Interviewer: This site poses a mixed chemical problem. Greasy and aromatic side chains invite a water-shy surface, but lysines, arginines, a histidine and exposed loop backbone sit right beside them and want polar or charged partners. How does a small binder serve both? The target is the DUF7793 domain-containing protein from Flavobacterium.

Target sequence: MTELENEFIRFWIVDGILYSKFKREVNFDLDIIKKLIETRHAISNNVNQYWCYDVKEANEFPKECRDYADIHGQDFLFACALVINSHIQKFLFNTFLKLKKSKIPFQAFTDNEKAMEWLMEIKAKNES

Starting binder, 94 residues: SKEESKEKLQLIALLGLASLIKEDPDLAEEIIKNLNEDKEEAPPDEKPEFDEFLKKLYDILENYSLEEIIEEFEEAKEKYEDTNNFPFYYFLDN

The two are predicted to dock like this:
Amino acid sequence: MTELENEFIRFWIVDGILYSKFKREVNFDLDIIKKLIETRHAISNNVNQYWCYDVKEANEFPKECRDYADIHGQDFLFACALVINSHIQKFLFNTFLKLKKSKIPFQAFTDNEKAMEWLMEIKAKNES
Amino acid sequence: SKEESKEKLQLIALLGLASLIKEDPDLAEEIIKNLNEDKEEAPPDEKPEFDEFLKKLYDILENYSLEEIIEEFEEAKEKYEDTNNFPFYYFLDN
């Protein structure tokens, strides 16, 4: 399975990288985050992924959703590149993430190509 | 509103960043270097926002002690716990 979508997000796999794109602007609630994680786990099929996670259409991510994602949202990942449209937000995310002990490499980008290159670098290193 | 949420999160980010800079000088050097690099990469219409952010950051650093900054940071985190601006909420819960 190399493509899967639900009502609000599409996932697909190209060259061993998992991509996602929201189909419309999204304000998260508990239902949406549960369905996102279920869909990502389904396309992952028990295989850890290198995820290029484009969040440009995602706005609100309230605390109940953050708590759910902390428990359930990190499974089946080797690395995650977060793609956003603000260079200040990129700076802040990457600065504060250095202080947080993430289970996996996790970094923000404003350029989809740079995000993909970073994931491919990690993939090449992991796969020798 | 989205603009009120952005202002509140910017305050939290500024206070958090200021506390890191005052607490760890080696980290401070890296933070300022990276901030300037990201500003240089930003499109021209985003650069004034960087200048304003940096100006507020230095004002906090010059006028408040580490203890005052930490107190305001923790108070702001509690007060705005449900404030919503993905992706910055990821680090606020830890």

Designer: One caution: every structure here is computed, and every effect on binding comes from a structure prediction model's scoring of the interface, not from an experiment. The starting design is the first incumbent.

Interviewer: Take L20Y+A42K+N94T. In the binder, L20 on helix 1 packs against target F96 and L99, loop residue A42 against H87, and tail residue N94 against K100. Is the mutant predicted to strengthen or weaken binding?

Designer: Predicted to weaken it, by a large margin. The model finds no placement it trusts, so there are no new contacts to read. Y is bulkier and more polar than L, which may suit the greasy F96/L99 patch poorly, but the three changes can't be separated. The start remains the incumbent.

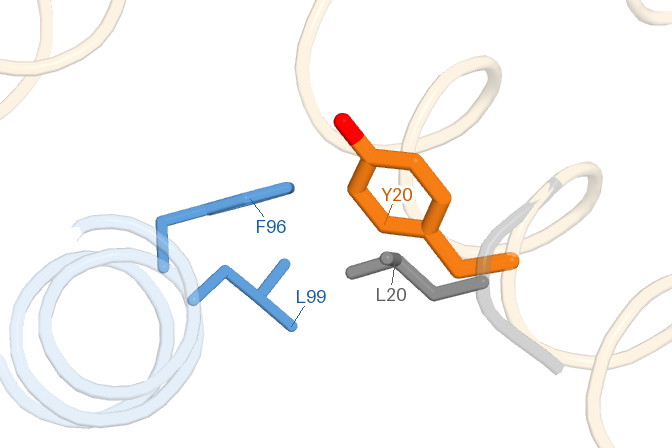
L20Y near target F96 and L99, with the old side chain in gray, the new one in orange and the target's residues in blue. Only one of the repeated predictions is pictured each time, with dashes for its possible hydrogen bonds; a bond that most other predictions lack is treated as absent in the text.

Interviewer: Next, A42M+P43R+E81K. A42 and P43 both pack on target H87. E81, in a loop before the last helix, packs on K63, and its backbone hydrogen-bonds to R66. True or false: this mutant would outperform the incumbent?

Designer: False, it is predicted to underperform, plainly. M42 still packs on H87, but R43 only grazes it, and K81 loses K63 and keeps a light touch on R66. A likely factor is K81's positive charge, set near two positive target residues. The incumbent stays.

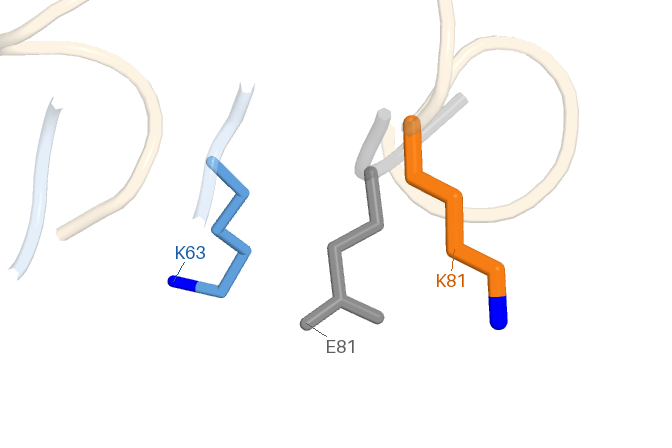
E81K beside target K63.

Interviewer: Now E41I+A42W+F88L. E41, on helix 2, forms a salt bridge with target K90; A42 packs on H87; F88, on the last helix, packs on Q89 and L92. Should I expect a boost in binding?

Designer: No, expect a large decline, according to the predictions. W42 packs on H87 and I88, and L88 on L92 and F96, yet I41 barely meets H87 and K90. Nearby, D38 also loses its salt bridge with K90. I suspect that swapping an acid for a greasy side chain beside a lysine costs something, though the bundle hides how much. The start is still the incumbent.

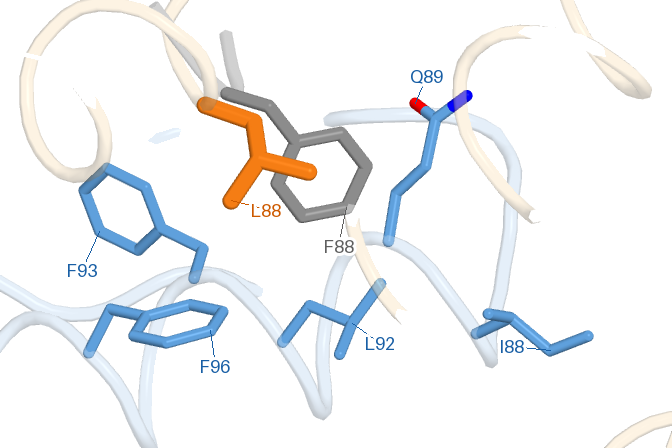
F88L among target I88, Q89, L92, F93 and F96.

Interviewer: L17W+E46N+P87V, then. L17 on helix 1 packs on target F91. E46 on helix 3 packs on H87, and its side chain hydrogen-bonds to H87 and to the backbone of H87 and I88. Loop residue P87 packs on L82, I84 and F93. How would this change the interaction?

Designer: It would weaken it greatly, by prediction. W17 reaches L92, T95, F96 and L99, but binder L20 loses F96 and I31 loses T95, perhaps because so large a ring crowds them. N46 just brushes H87, and V87 packs on I84 and Q89. The incumbent is unchanged.

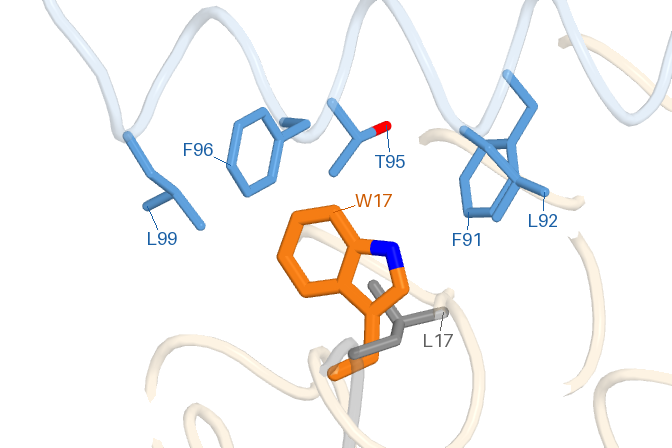
L17W near target F91, L92, T95, F96 and L99.

Interviewer: What about N34L+E41Q+E46N? N34 packs on target F91, E41 pairs with K90, and E46 has the H87 and I88 contacts you just described. Does this mutant weaken the interaction?

Designer: Yes, the predicted interaction weakens, and by a lot. L34 makes only light contact with F91, T95 and K98, and Q41 with H87. N46 packs on H87 without the hydrogen bonds. N is shorter than E, so it may not reach as well. Nothing is carried forward.

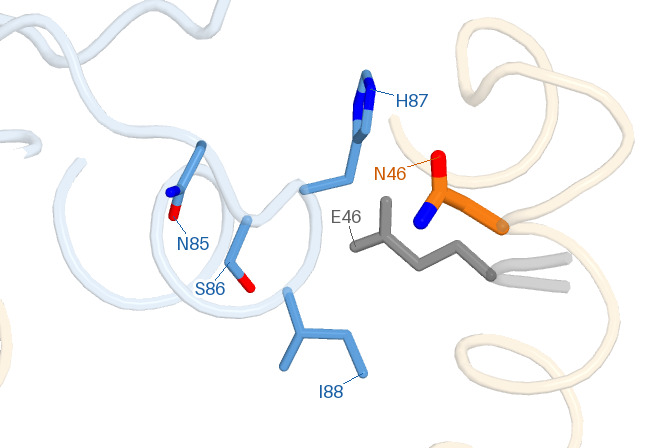
E46N near target N85, S86, H87 and I88.

Interviewer: Try E46M+D82E+F88L. E46 again starts with its H87 and I88 bonds, D82 has no steady target contact, and F88 packs on Q89 and L92. Is binding predicted to get stronger or weaker?

Designer: Weaker, plainly so. M46 has no steady contact, E82 gains none, and L88 keeps L92 but not Q89. M is long enough but can't replace E's hydrogen bonds, a plausible part of the loss. The starting design holds.

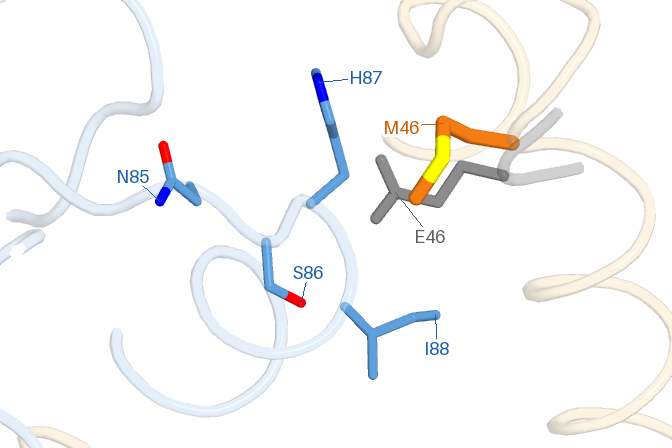
E46M near target N85, S86, H87 and I88.

Interviewer: L20H+E46Y+F50L. L20 packs on target F96 and L99, E46 bonds to H87 and I88, and F50 on helix 3 packs on H87 and I88. True or false: it would beat the incumbent?

Designer: False; the model expects it to fall far short. H20 keeps only L99, Y46 packs on H87 without hydrogen bonds, and L50 shifts to I88 and F91. D38 and E41 both lose their salt bridges with K90. The smaller, non-aromatic L may be a poorer partner for H87. The incumbent stands.

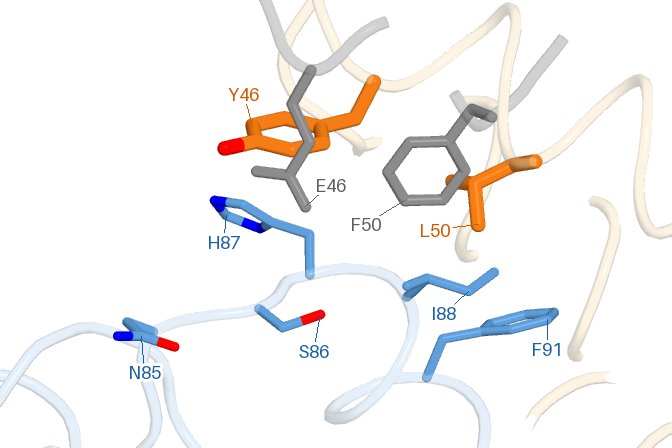
E46Y and F50L near target N85, S86, H87, I88 and F91.

Interviewer: Consider N84V+F88Y+Y90V. N84 packs on target E60 and P62, F88 on Q89 and L92, and Y90, on the last helix, on F93, K100 and F106. Should I expect a boost?

Designer: No, expect no real change in predicted binding. V84 pairs backbone to backbone with F61, Y88 keeps both of F88's partners, and V90 packs on F93, F96, L97 and K100. Y is still aromatic, which may be why it substitutes smoothly for F. A tie replaces nothing, so the start remains.

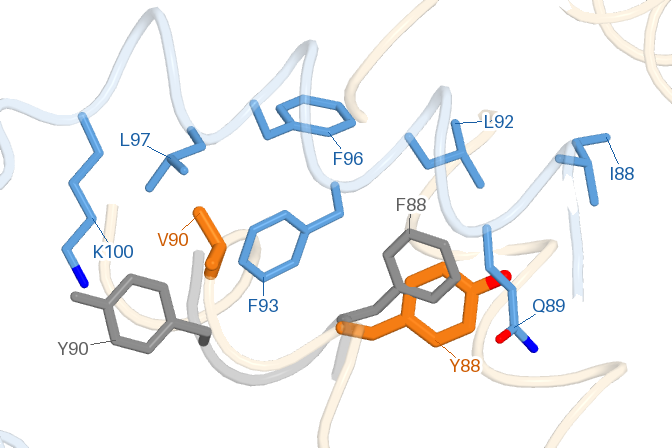
F88Y and Y90V near target I88, Q89, L92, F93, F96, L97 and K100.

Interviewer: Then Q10N+I60R+Y90V. Q10 on helix 1 and I60 on helix 3 have no steady target contact; Y90 packs on F93, K100 and F106. How would this alter the interaction?

Designer: It would strengthen it, the model predicts, and plainly. This mutant becomes the incumbent, so N10, R60 and V90 carry forward. The contacts don't explain the gain: N10 lightly touches L92, R60 touches nothing, and V90 barely meets K100. Credit belongs to the set.

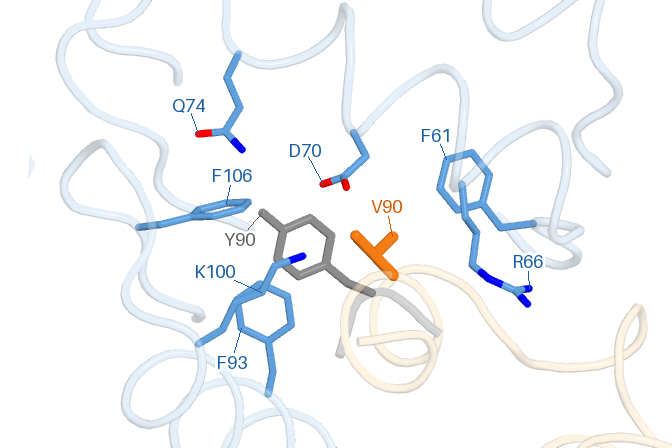
Y90V near target F61, R66, D70, Q74, F93, K100 and F106.

Interviewer: On that background, L27E+D38S+N84I. L27 has no steady contact, D38 pairs with target K90 and packs on F91, and N84 now only grazes N59, E60 and F61. Does this weaken the interaction?

Designer: No, predicted binding is essentially unaffected. E27 still touches nothing, S38 lightly meets H87 and F91, and I84 pairs backbone to backbone with F61. That pairing doesn't depend on a polar side chain, which may explain why I is tolerated. The incumbent stays.

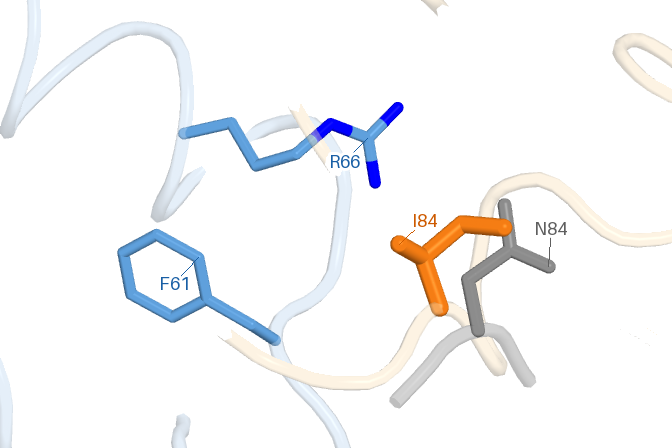
N84I near target F61 and R66.

Interviewer: D82N+N84V+N85P changes three neighbors in the loop. D82 grazes target P62, N84 grazes N59, E60 and F61, and N85 grazes N59 and Q89. Stronger or weaker?

Designer: Stronger, by a plain predicted margin, so all three changes join the incumbent. N82 packs on P62, and its side chain hydrogen-bonds to the backbone of K63. V84 pairs with F61 through backbone, P85 packs on N59, and T83 now packs on E60. The firmer loop contacts may outweigh the lost D38–K90 salt bridge.

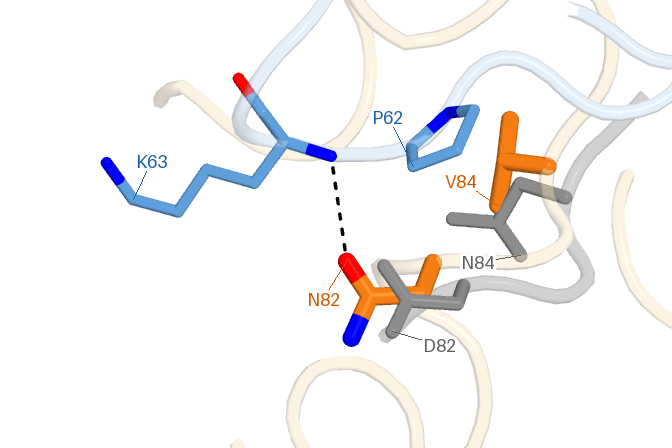
D82N and N84V near target P62 and K63.

Interviewer: Now L9E+F50H+P87V. L9 on helix 1 grazes target Q89, F50 packs on H87 and I88, and P87 packs on V55, L82 and F93. True or false: it outperforms the incumbent?

Designer: False, with a large predicted shortfall. E9 gains a hydrogen bond to Q89, but H50 keeps only I88, and V87 packs on I84 alone. The polar H may be a poorer greasy surface than F. The incumbent holds.

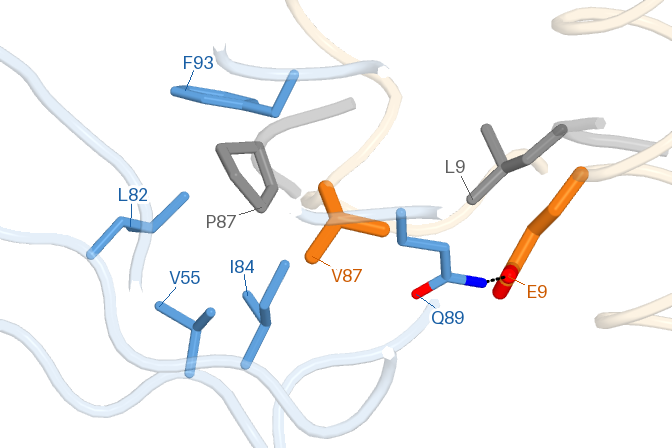
L9E and P87V near target V55, L82, I84, Q89 and F93.

Interviewer: L9F+L17A+E46W. L9 grazes target Q89, L17 now packs on F96, and E46 packs on H87 and bonds to its side chain and backbone. Should I expect better binding?

Designer: No, a steep decline is predicted. F9 packs on I88, Q89 and L92, and W46 on S86 and H87, but the hydrogen bonds vanish and A17 barely touches L92 and F96. A is probably too small to fill L17's place. No change is kept.

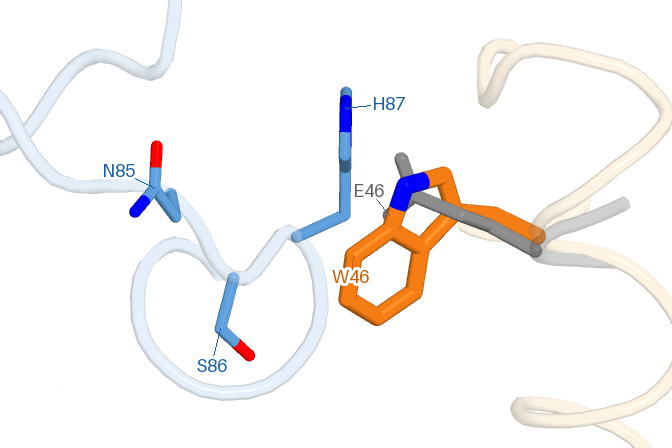
E46W near target N85, S86 and H87.

Interviewer: L35E+P85R+F86M. L35 on helix 2 packs on target F91 and P85 on N59. F86 packs on Y53, V55 and F61, and pairs with N59 through backbone. How would these changes act?

Designer: They would weaken the interaction greatly, by prediction. E35 still packs on F91, R85 adds a hydrogen bond to N59, and M86 keeps its packing but not the backbone pairing. Placing a charge against greasy F91 is one suspect. The incumbent is untouched.

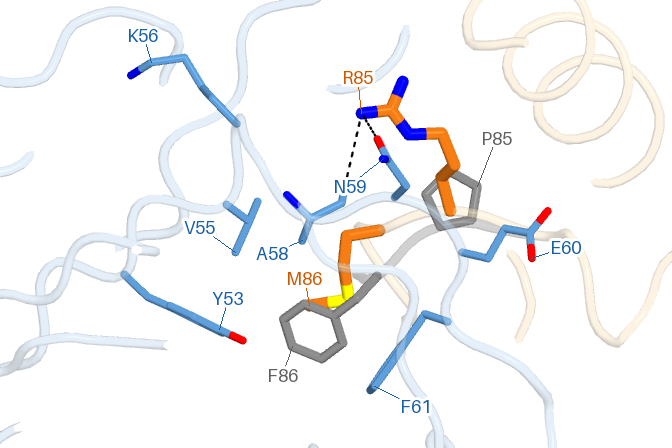
P85R and F86M near target Y53, V55, K56, A58, N59, E60 and F61.

Interviewer: E46Q+T83K+V84R. E46 packs on and bonds to target H87, T83 packs on E60, and V84 pairs with F61 through backbone. Does this mutant weaken binding?

Designer: No, the model calls it about even. Q46 packs on H87 and its side chain bonds to the backbone of N85 and H87. K83 grazes E60; R84 keeps the F61 pairing but sits near like-charged R66. Q is as long as E and still hydrogen-bonds, a likely reason it is tolerated. The incumbent remains.

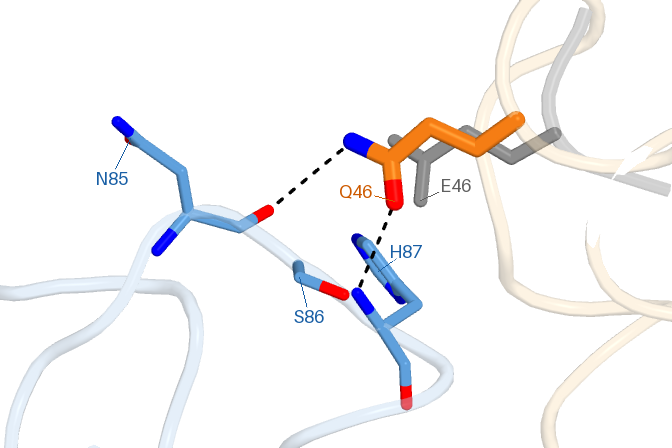
E46Q near target N85, S86 and H87.

Interviewer: E49A+F53I+V90L. On helix 3, E49 packs on target I88 and F53 on I88 and L92; V90 packs on F93. Is binding predicted to rise or fall?

Designer: Fall, plainly. A49 and I53 still pack on I88, and L90 reaches F93, L97 and F106. But I53 loses L92, perhaps because it is smaller than F. V90 stays in the incumbent.

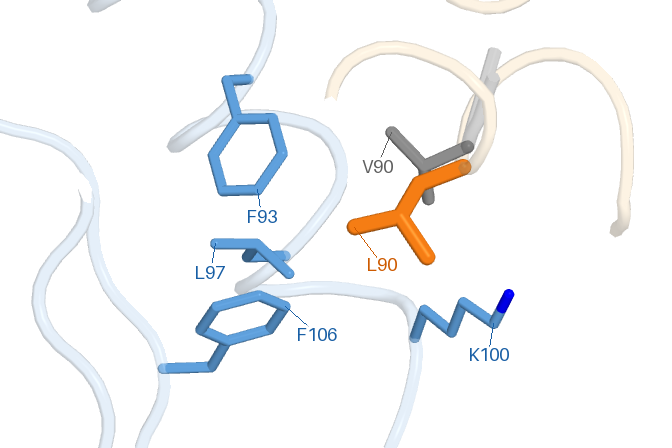
V90L near target F93, L97, K100 and F106.

Interviewer: K6D+T83K+F86I. K6 on helix 1 grazes target S86, I88 and Q89, T83 packs on E60, and F86 has its Y53, V55 and F61 packing plus the N59 pairing. True or false: it would win?

Designer: False, a predicted tie. D6 packs on and hydrogen-bonds to Q89, K83 packs on E60, and I86 packs on F28, Y53, V55 and F61. I is still greasy, which probably suits that pocket. The incumbent is kept.

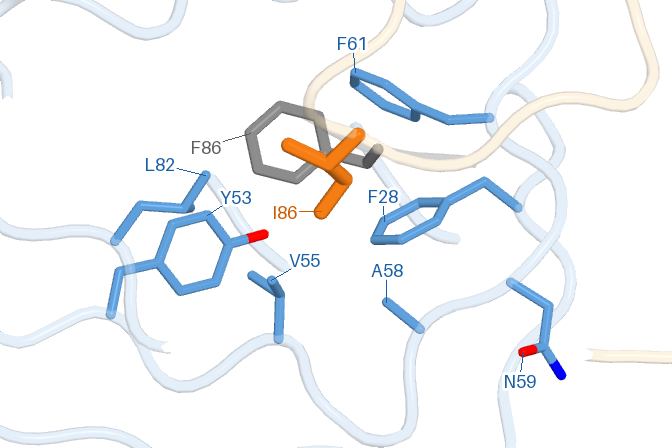
F86I near target F28, Y53, V55, A58, N59, F61 and L82.

Interviewer: E46D+F50W+L92R. E46 packs on and bonds to target H87, F50 packs on H87 and I88, and L92 on the last helix grazes R66. Should I expect a boost?

Designer: No, expect a large predicted drop. D46 keeps H87's side chain but not its backbone, W50 packs on I88 and F91 instead of H87, and R92 has no steady contact. D is shorter than E, which may cost the backbone bond. The incumbent stays.

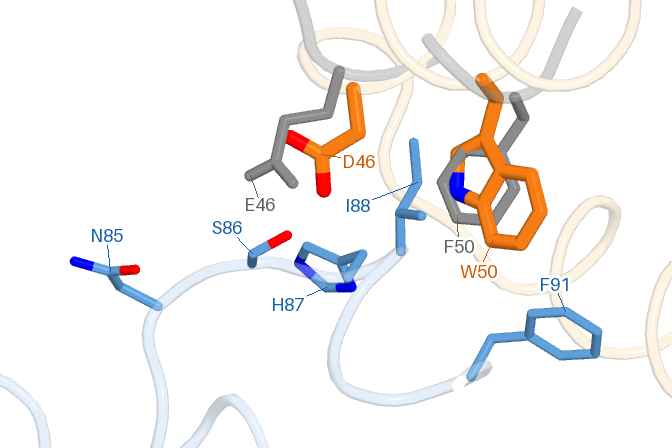
E46D and F50W near target N85, S86, H87, I88 and F91.

Interviewer: And K6T+I31F+F50L? K6 grazes target S86, I88 and Q89, I31 grazes F91, and F50 packs on H87 and I88. How would the interaction change?

Designer: It would weaken plainly, by prediction. T6 grazes Q89 and F31 packs on F91 and T95, but L50 loses H87, and so does E46's side-chain bond. Again, L may be too small to replace F. The incumbent survives.

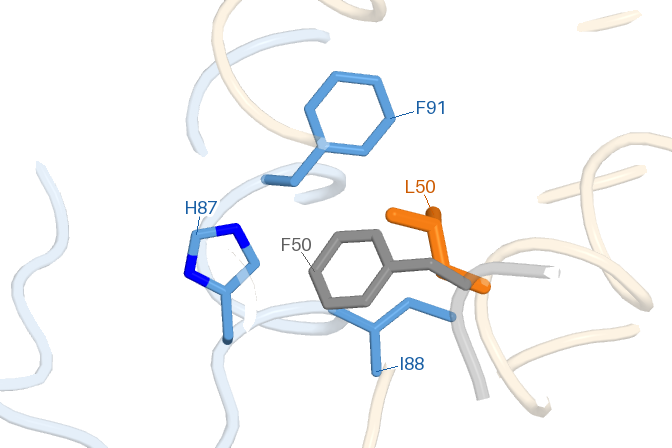
F50L near target H87, I88 and F91.

Interviewer: So which design ends up on top?

Designer: The D82N+N84V+N85P mutant, built on Q10N+I60R+Y90V. It is predicted to bind better than the start; whether it binds at all is unknown.

Final design: SKEESKEKLNLIALLGLASLIKEDPDLAEEIIKNLNEDKEEAPPDEKPEFDEFLKKLYDRLENYSLEEIIEEFEEAKEKYENTVPFPFYVFLDN

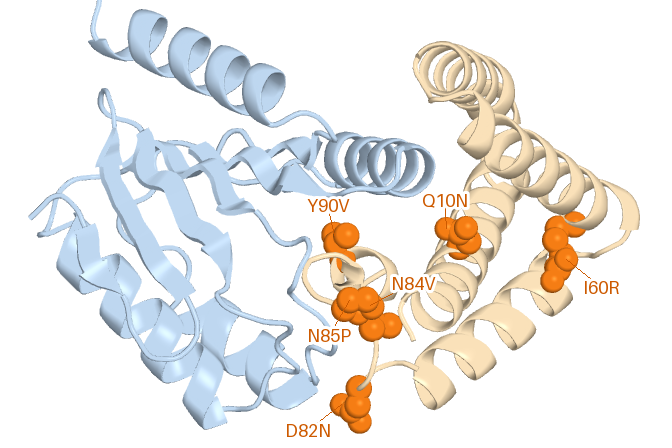
The whole final complex, target in pale blue and binder in pale orange, with side chains that differ from the start as orange spheres.

Interviewer: What does this target want from a binder?

Designer: The predictions favor a long hydrogen-bonding side chain at 46, facing target H87: E, with Q tolerated. N, D, M, Y and W all appear in weaker mutants, always with other changes. At 50 they favor F; L, H and W each lose H87, again in company.

Helix 1 wants medium-sized greasy residues at 17 and 20, facing the F96 region. Avoid W or A at 17 and Y or H at 20, with the same doubt. Keep L35 greasy against F91, and F53 against I88 and L92. Small A42 and P43 suit H87; every mutant replacing them is weaker.

In the loop, N82, V84 and P85 come as a favored set against P62, K63, F61 and N59. Position 84 is forgiving, because its backbone does the pairing. Position 86 accepts F or I, and P87 looks better than V. At 88, keep an aromatic, F or Y; L appears only in weaker mutants. V90 belongs to a favored set, though its contacts don't say why. Finally, avoid positive charge at 81, near K63 and R66.